Side-chain chemistry at an antibody interface with a Rieske domain protein

A protein surface made largely of loops, with glycines and small polar residues set among charged ones, poses an awkward chemical problem. Water solvates it well, and a binder has to make up for the water it displaces. An antibody Fv faced such a site on its target, a Rieske domain-containing protein from Actinomycetota. All structures and binding effects described here were computed, not measured.

Target sequence: MSGVVVGRVDEIPVGEGRTFTVDGEQVAVYRMRDGSLRALGAVCPHLGGPLADGLTDDDAVVCPLHGRTYDLATGAELTGSGPGVCTHPVGAEPDGSIHISACRARTKP

Starting antibody: VH: QVQLVQSGAEVKKPGSSVKVSCKASGYIPKYYIISWVRQAPGQGLEWIGGILTSLEVTNYNAKFQGRVTITVDKSTTTAYMELSSLRSEDTAVYFCARVESTPNATFMEVWGQGTTVTVSS VL: DIQMTQSPSSLSASVGDRVTITCKASQSIDSYLAWYQQKPGKAPKFLIYAASNLDSGVPDRFSGSGSGTDFTLTISSLQPEDFATYFCQQTYDFPLTFGQGTKLEIK

Predicted complex (target, then binder):
């Protein structure tokens, strides 16, 4: 399993997201209440809104600009239009380092 | 497979309201979207709006904003579309459809059988 | 709003003919285009998603192509059950919009 170390878990408050750069791309990493991490492309495909700053629950993130909603597991747009976002495998090492792998939602349905 | 069954035909007077139901049965995923589409006699298809059922997020065509309300009853897996201040040009067949959304595609995969609403004086 | 324009509005053809229906978007919709078939008195039936991907169970005589603004639906050898009205739909942005339809009639 290859990945890029991008920062540390304690940079991300629980229930929030932060943007990291991975190979020239912006990736939003969210720290969930159970301690798990989720990662999506950081740029809302609708109008470029910052997904790391969006409202979240454990399953979805809402783009702050116009309320487009994305599934944290699949990246699909949940309100029924438009492009989804890419999801990234993400995890934390015991020392608190975050690693992010390449986008997984490049596979067609 | 998801199936959508709609309520029966309605005859209404101008100025009244109609509420059409759309019951989902079969496998129901955690996130699903119900959209409403109408078709006037001899005409094409017109999107009215939709609801993301789990979060109850609604989107409406601006043409109907202020006259349409889309809701869901999660306990019965039934979506509702209510259209108020009816006029004769609202005479149409009203369809519900389940929208599938993936990162690369969005489409109306499954359709209800349609509900004929007739508005006449 | 994104306007979808289909051509032709109606078409007469014989069994075995190759039929092409076009759909043009007023702005780029990438590949967020679906095709539906509708027979009289019935609900639309989903055929194609993402411009070119056939739904399971759709005969392979149906194909779709295009991206951006210009899209086509092709039926390579028309069968009796293919006489219907066909609609394209963009799903790129709200409001979701349909083309006006193409009625395919037996000649």

Numbering is sequential along each chain and follows no antibody scheme. Antibody residues are marked heavy or light, and all others belong to the target. Each variant was built on and compared with the baseline, the best design up to that point.

In the starting model, the antibody gathered around the target loop running from Gly75 to Gly84. Heavy Tyr31, Ile33, Leu52 and Val57 covered target Leu78 and Thr79, while CDR-H3 and CDR-L3 made hydrogen bonds to the loop's backbone. Salt bridges joined heavy Lys30 to target Asp59 and light Asp93 to target Arg68.

The predicted binding call for heavy Ser101His, in CDR-H3, was a large loss. The serine had formed a hydrogen bond to the backbone of target Glu77. The variant could not be placed reliably on the target, so its contacts were unknown, but an imidazole ring is probably too bulky to approach the backbone as a small hydroxyl does. Serine stayed.

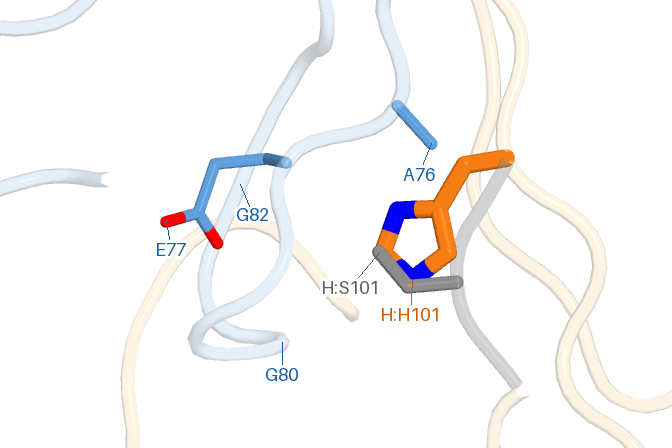
Heavy Ser101His is shown near target Ala76, Glu77, Gly80 and Gly82, with the old side chain gray, the new one orange and the target residues blue. Each close-up shows one of several predicted models, with close polar atoms joined by dashes; the text goes by what most predictions agree on, which may be fewer bonds.

For heavy Thr106Ser, also in CDR-H3, the computed change in binding was essentially none. Threonine had rested against target Gly80, and serine kept that contact while adding a hydrogen bond to the glycine's backbone. Heavy Pro103 also reached target Thr74. The threonine methyl thus seemed dispensable, though the added contacts brought no clear benefit, and the baseline was unchanged.

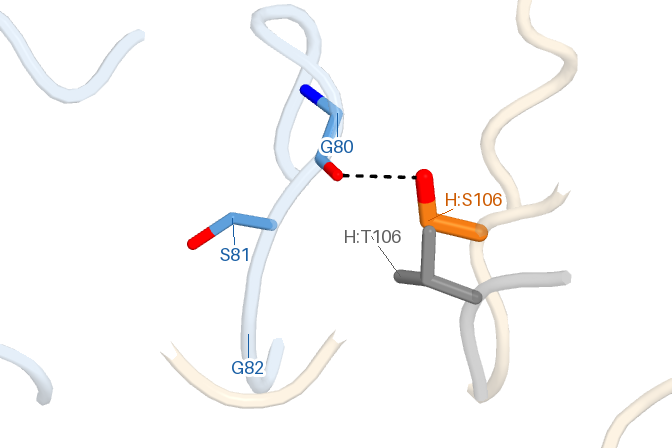
Heavy Thr106Ser is shown beside target Gly80, Ser81 and Gly82.

With heavy Thr106Tyr, the modelled complex seemed far more loosely bound. No dependable structure emerged to show what replaced the contact with target Gly80. Glycine has no side chain and lets a partner come very close, which may have left little room for a phenol ring. The mutation was dropped.

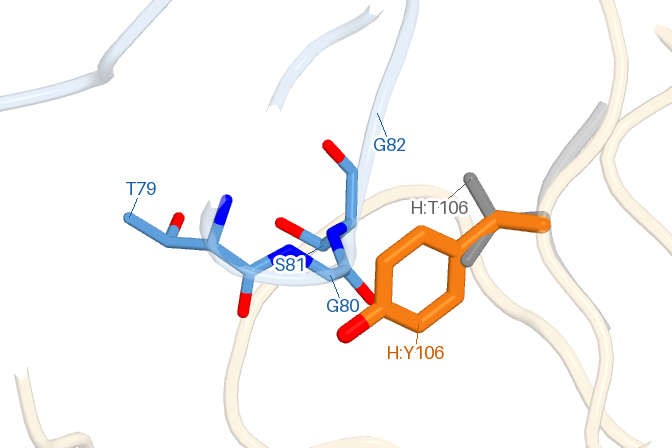
Heavy Thr106Tyr is laid onto the earlier design's pose, with target Thr79, Gly80, Ser81 and Gly82.

The binding prediction for heavy Leu52Ile, in CDR-H2, was a loss. Leucine had made a hydrophobic contact with target Leu78, whereas the placement of the isoleucine variant was uncertain. The two residues are isomers, so shape is the likely explanation: isoleucine branches nearer the backbone and presents a different surface at its tip. Leucine was retained.

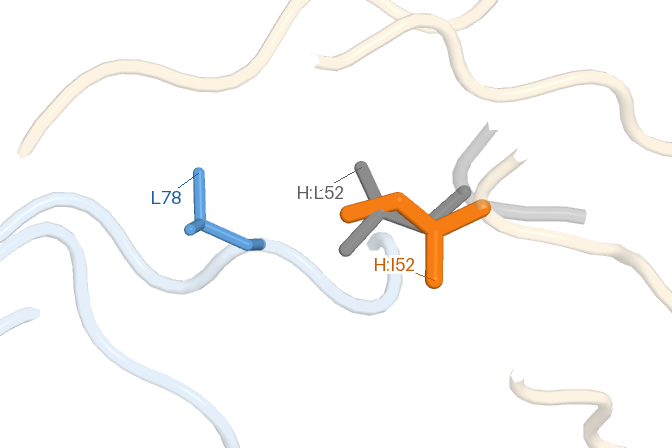
Heavy Leu52Ile is shown with target Leu78.

For heavy Tyr31Glu, in CDR-H1, computed binding decreased. The tyrosine had lain against target Asp59 and Leu78, and the variant gave no trustworthy pose. Glutamate plausibly did two kinds of harm, removing a ring that covered the leucine and bringing negative charge toward an aspartate. It was not kept.

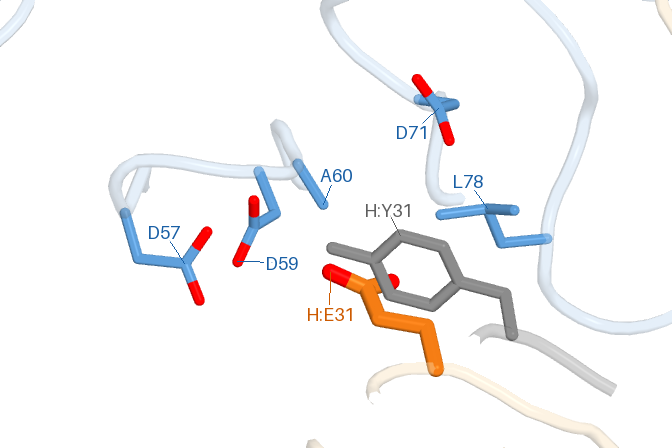
Heavy Tyr31Glu is shown among target Asp57, Asp59, Ala60, Asp71 and Leu78.

With light Phe94Leu, in CDR-L3, the predicted complex seemed more loosely bound. Phenylalanine had spanned target Thr79, Gly80 and Ser81. Where the leucine sat could not be established, but a flat ring probably covers such a shallow stretch better than a smaller, branched side chain can. The starting design remained the baseline.

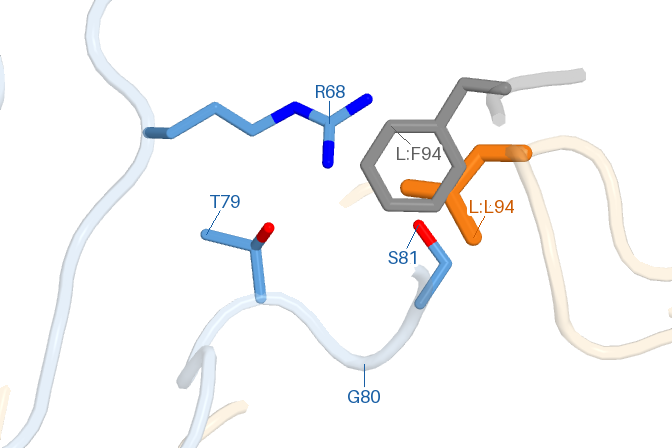
Light Phe94Leu is shown with target Arg68, Thr79, Gly80 and Ser81.

The computed binding call for light Tyr92Asn, in the same loop, was no appreciable change. Tyrosine had leaned on target Pro83 while its backbone formed a hydrogen bond with that of target Gly82. Asparagine only grazed this stretch, but CDR-H3 gained contacts: heavy Pro103 and Asn104 met target Arg106, and heavy Thr106 met target Ser81. These may have offset the loss, or the ring may have contributed little. The mutation was not carried forward.

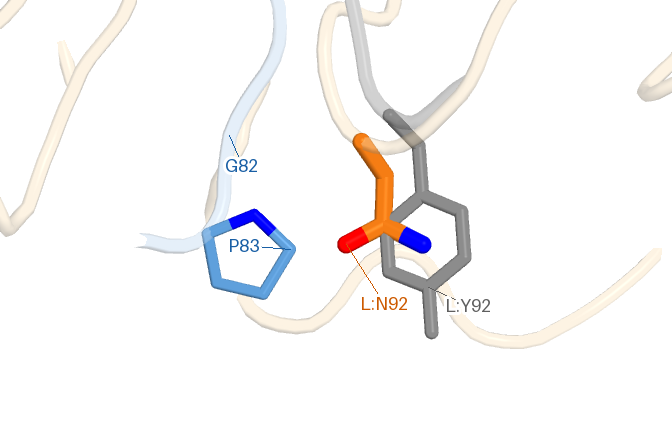
Light Tyr92Asn is shown beside target Gly82 and Pro83.

For heavy Val57Ile, in CDR-H2, predicted binding increased. Valine had sat against target Thr79, while the longer isoleucine lightly brushed target Val62, Thr69 and Thr79. Those glancing contacts hardly explain the gain. Elsewhere, however, heavy Lys30 gained a salt bridge to target Asp58 and heavy Tyr31 a hydrogen bond to the backbone of target Asp59, suggesting a small shift in how the heavy chain sat. This variant became the baseline.

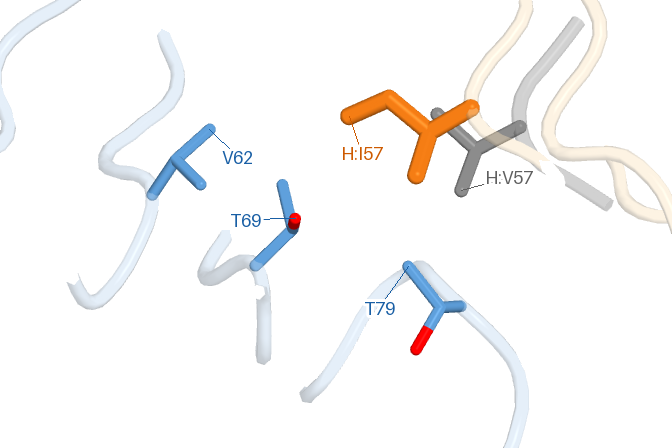
Heavy Val57Ile is shown with target Val62, Thr69 and Thr79.

With heavy Ile33Val in CDR-H1 and heavy Thr106Ser together, the modelled complex seemed more tightly bound. Valine kept the contact with target Thr79 and gave up Leu78, while serine kept target Gly80 and gave up Ser81. Meanwhile heavy Ile57 settled against target Val62, and heavy Pro103 against target Thr74. Trimming both side chains may have let their neighbours fit more closely. The serine alone had been neutral on an earlier baseline, but the valine was never tested alone, so the credit belongs to the pair. Both entered the baseline.

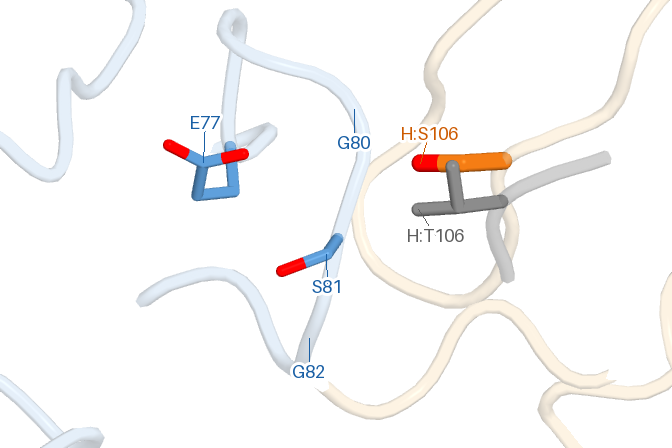
Heavy Thr106Ser is shown with target Glu77, Gly80, Ser81 and Gly82.

The predicted binding call for heavy Ser106Tyr was a loss. Where serine had touched only target Gly80, tyrosine contacted target Glu77, Gly80, Ser81 and Gly82, with hydrogen bonds to the backbones of Glu77 and Gly82. Yet heavy Ser101 lost its own bond to target Glu77, and heavy Pro103 lost its hold on target Thr74 and Gly84. The ring apparently made its contacts by displacing the rest of CDR-H3, which shows why a mutation has to be read across the whole interface. Serine stayed.

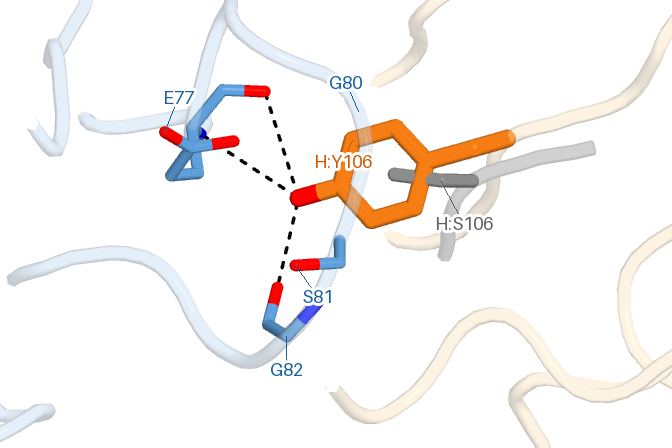
Heavy Ser106Tyr is shown alongside target Glu77, Gly80, Ser81 and Gly82.

For heavy Ser101Trp combined with light Thr91Trp, the computed change in binding was a large decrease. Both original residues had made hydrogen bonds to the target's backbone, the serine at Glu77 and the threonine, through its own backbone in CDR-L3, at Gly82. The variant had no reliable pose. Indole rings could well obstruct such close approaches, although the harm cannot be divided between them. Neither was kept.

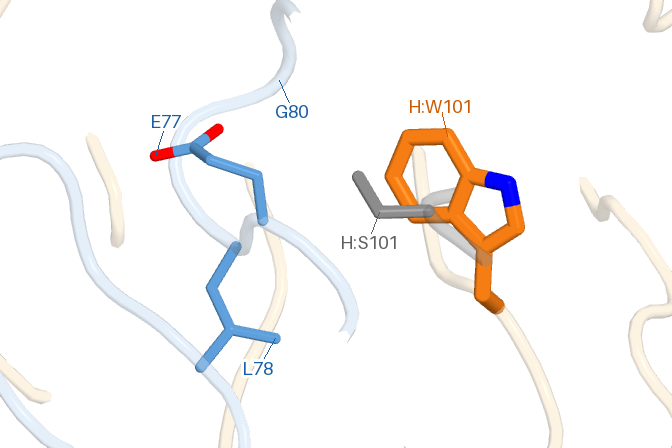
Heavy Ser101Trp is laid onto the earlier design's pose, with target Glu77, Leu78 and Gly80.

With heavy Tyr31Phe, the predicted complex seemed more tightly bound. Tyrosine had contacted target Asp59, Ala60 and Leu78, with a hydrogen bond to the Asp59 backbone. Phenylalanine gave up that bond and lay against target Asp58, Ala60, Asp71 and Leu78, while heavy Leu55 also reached target Asp58. Taken with the glutamate result, this suggests that the ring was the useful part. A hydroxyl must shed water to enter an interface, and its hydrogen bond may not have repaid that cost. Phenylalanine joined the baseline.

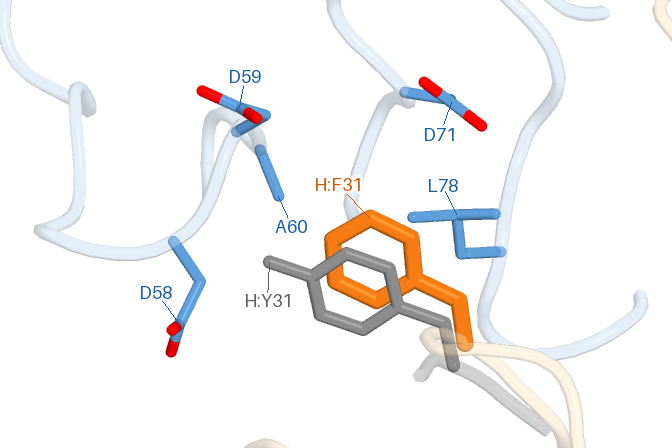
Heavy Tyr31Phe is shown among target Asp58, Asp59, Ala60, Asp71 and Leu78.

The binding prediction for heavy Ser101Asp was a large loss. In place of serine's hydrogen bond to the backbone, aspartate pressed against target Glu77 and Leu78, with its negative charge close to the glutamate's. Heavy Phe31 and Leu55 also lost contacts with target aspartates. Repulsion probably contributed here, and since histidine had also fared badly, the position seemed to need a side chain both small and neutral. The baseline stood.

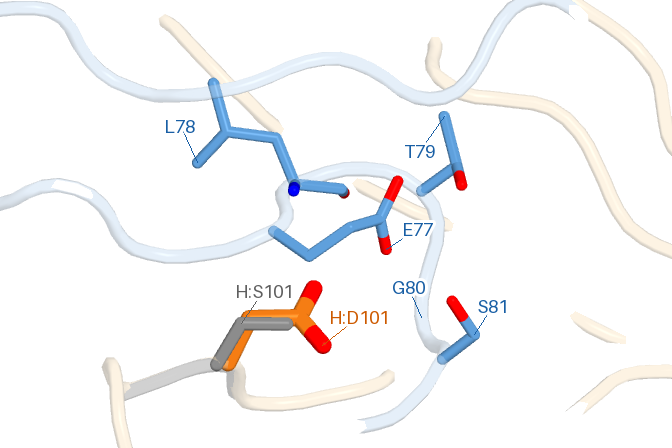
Heavy Ser101Asp is shown with target Glu77, Leu78, Thr79, Gly80 and Ser81.

For heavy Pro103Asn, in CDR-H3, computed binding decreased sharply. Proline had rested on target Thr74 and Ala76 and made a backbone hydrogen bond with target Gly84. Asparagine kept the latter two interactions and exchanged target Thr74 for Arg106, while heavy Phe31 lost touch with target Asp71. These modest changes do not account for so large a drop. Proline restricts backbone rotation and may have held the loop in a suitable shape. It was retained.

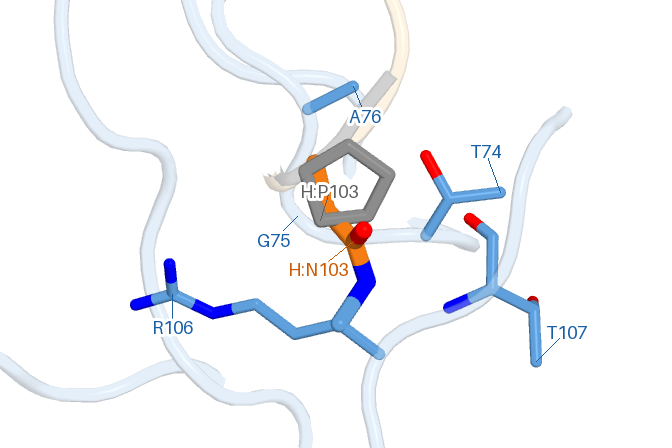
Heavy Pro103Asn is shown near target Thr74, Gly75, Ala76, Arg106 and Thr107.

With heavy Leu52Gln and light Phe94Gln, the modelled complex seemed much more loosely bound. The leucine had covered target Thr69, Leu78 and Thr79, of which its replacement kept only Thr79. On the light chain, ring packing along target Thr79 to Ser81 gave way to a hydrogen bond with Ser81. Flexible amides were probably poor substitutes for nonpolar surface, though the share of each mutation is unknown. Both were dropped.

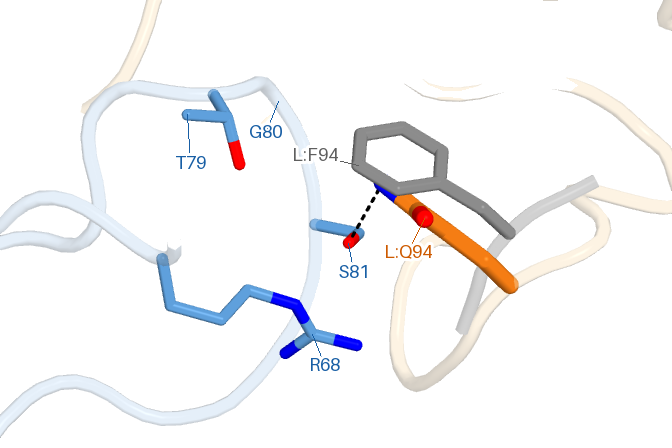
Light Phe94Gln is shown beside target Arg68, Thr79, Gly80 and Ser81.

The computed binding call for heavy Val33Thr was a gain. Valine had rested against target Thr79, whereas threonine formed a hydrogen bond to the backbone of target Leu78. The two side chains have nearly the same shape, with a hydroxyl replacing a methyl, so threonine probably supplied a partner for a polar backbone group without needing more room. This variant became the baseline.

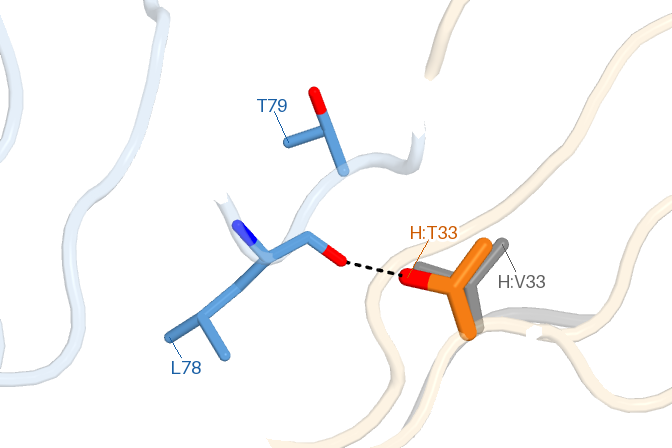
Heavy Val33Thr is shown with target Leu78 and Thr79.

For heavy Leu52Tyr together with heavy Asn104Tyr, predicted binding decreased. Heavy Tyr52 kept target Thr69 and Leu78 but traded Thr79 for Ala60. In CDR-H3, the asparagine's hydrogen bond to target Arg106 and contact with Pro109 were replaced by a bond to the backbone of target Ala105 and contact with Lys108. Heavy Ser54 and Leu55 reached target Asp57, but heavy Phe31 lost target Asp58, Ala60 and Asp71. The added bulk may have unseated that ring, although neither mutation can be blamed alone. The pair was not kept.

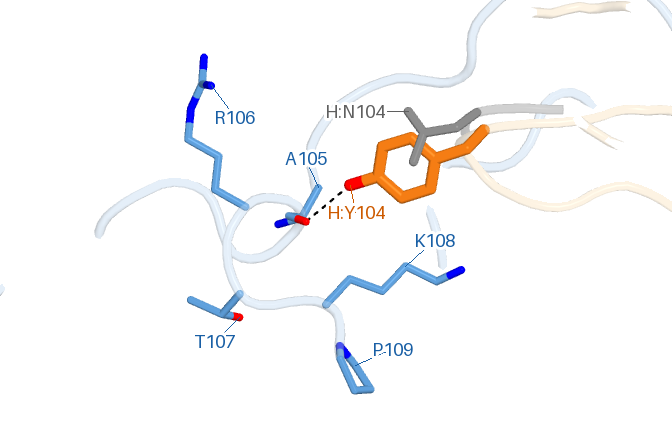
Heavy Asn104Tyr is shown with target Ala105, Arg106, Thr107, Lys108 and Pro109.

The best design overall carried heavy Tyr31Phe, Ile33Thr (by way of valine), Val57Ile and Thr106Ser, with the light chain unchanged. It was predicted to bind far better than the starting antibody, and its interface was modelled with confidence.

Final antibody: VH: QVQLVQSGAEVKKPGSSVKVSCKASGYIPKFYTISWVRQAPGQGLEWIGGILTSLEITNYNAKFQGRVTITVDKSTTTAYMELSSLRSEDTAVYFCARVESTPNASFMEVWGQGTTVTVSS VL: DIQMTQSPSSLSASVGDRVTITCKASQSIDSYLAWYQQKPGKAPKFLIYAASNLDSGVPDRFSGSGSGTDFTLTISSLQPEDFATYFCQQTYDFPLTFGQGTKLEIK

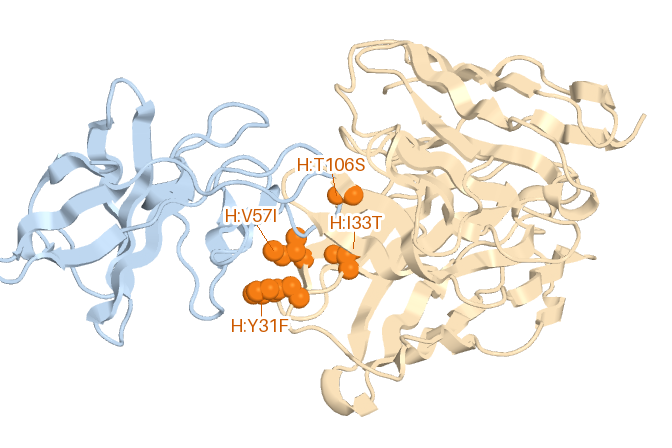
The whole final complex is shown with the target pale blue, the antibody pale orange and the side chains that differ from the start as orange spheres.

The predictions favor a binder that meets this target's loop backbone with small, neutral hydroxyl side chains: heavy Ser101 at target Glu77, heavy Thr33 at target Leu78, and serine or threonine at heavy position 106 against target Gly80. Around these they favor well-fitted nonpolar groups, with heavy Phe31 and Leu52 over target Leu78, light Phe94 along target Thr79 to Ser81, and heavy Pro103 beside target Ala76 and Gly84. Isoleucine was preferred to valine at heavy position 57, for less clear reasons, and light position 92 tolerated asparagine. The salt bridges from heavy Lys30 and light Asp93 persisted but were never tested by mutation.

The predictions disfavor bulky rings at heavy positions 101 and 106, negative charge at heavy positions 31 and 101, and loss of the proline at heavy position 103. At heavy Leu52 and light Phe94, even the conservative hydrophobic replacements weakened predicted binding, so the shape of the side chain appears to matter there as well as its nonpolar character.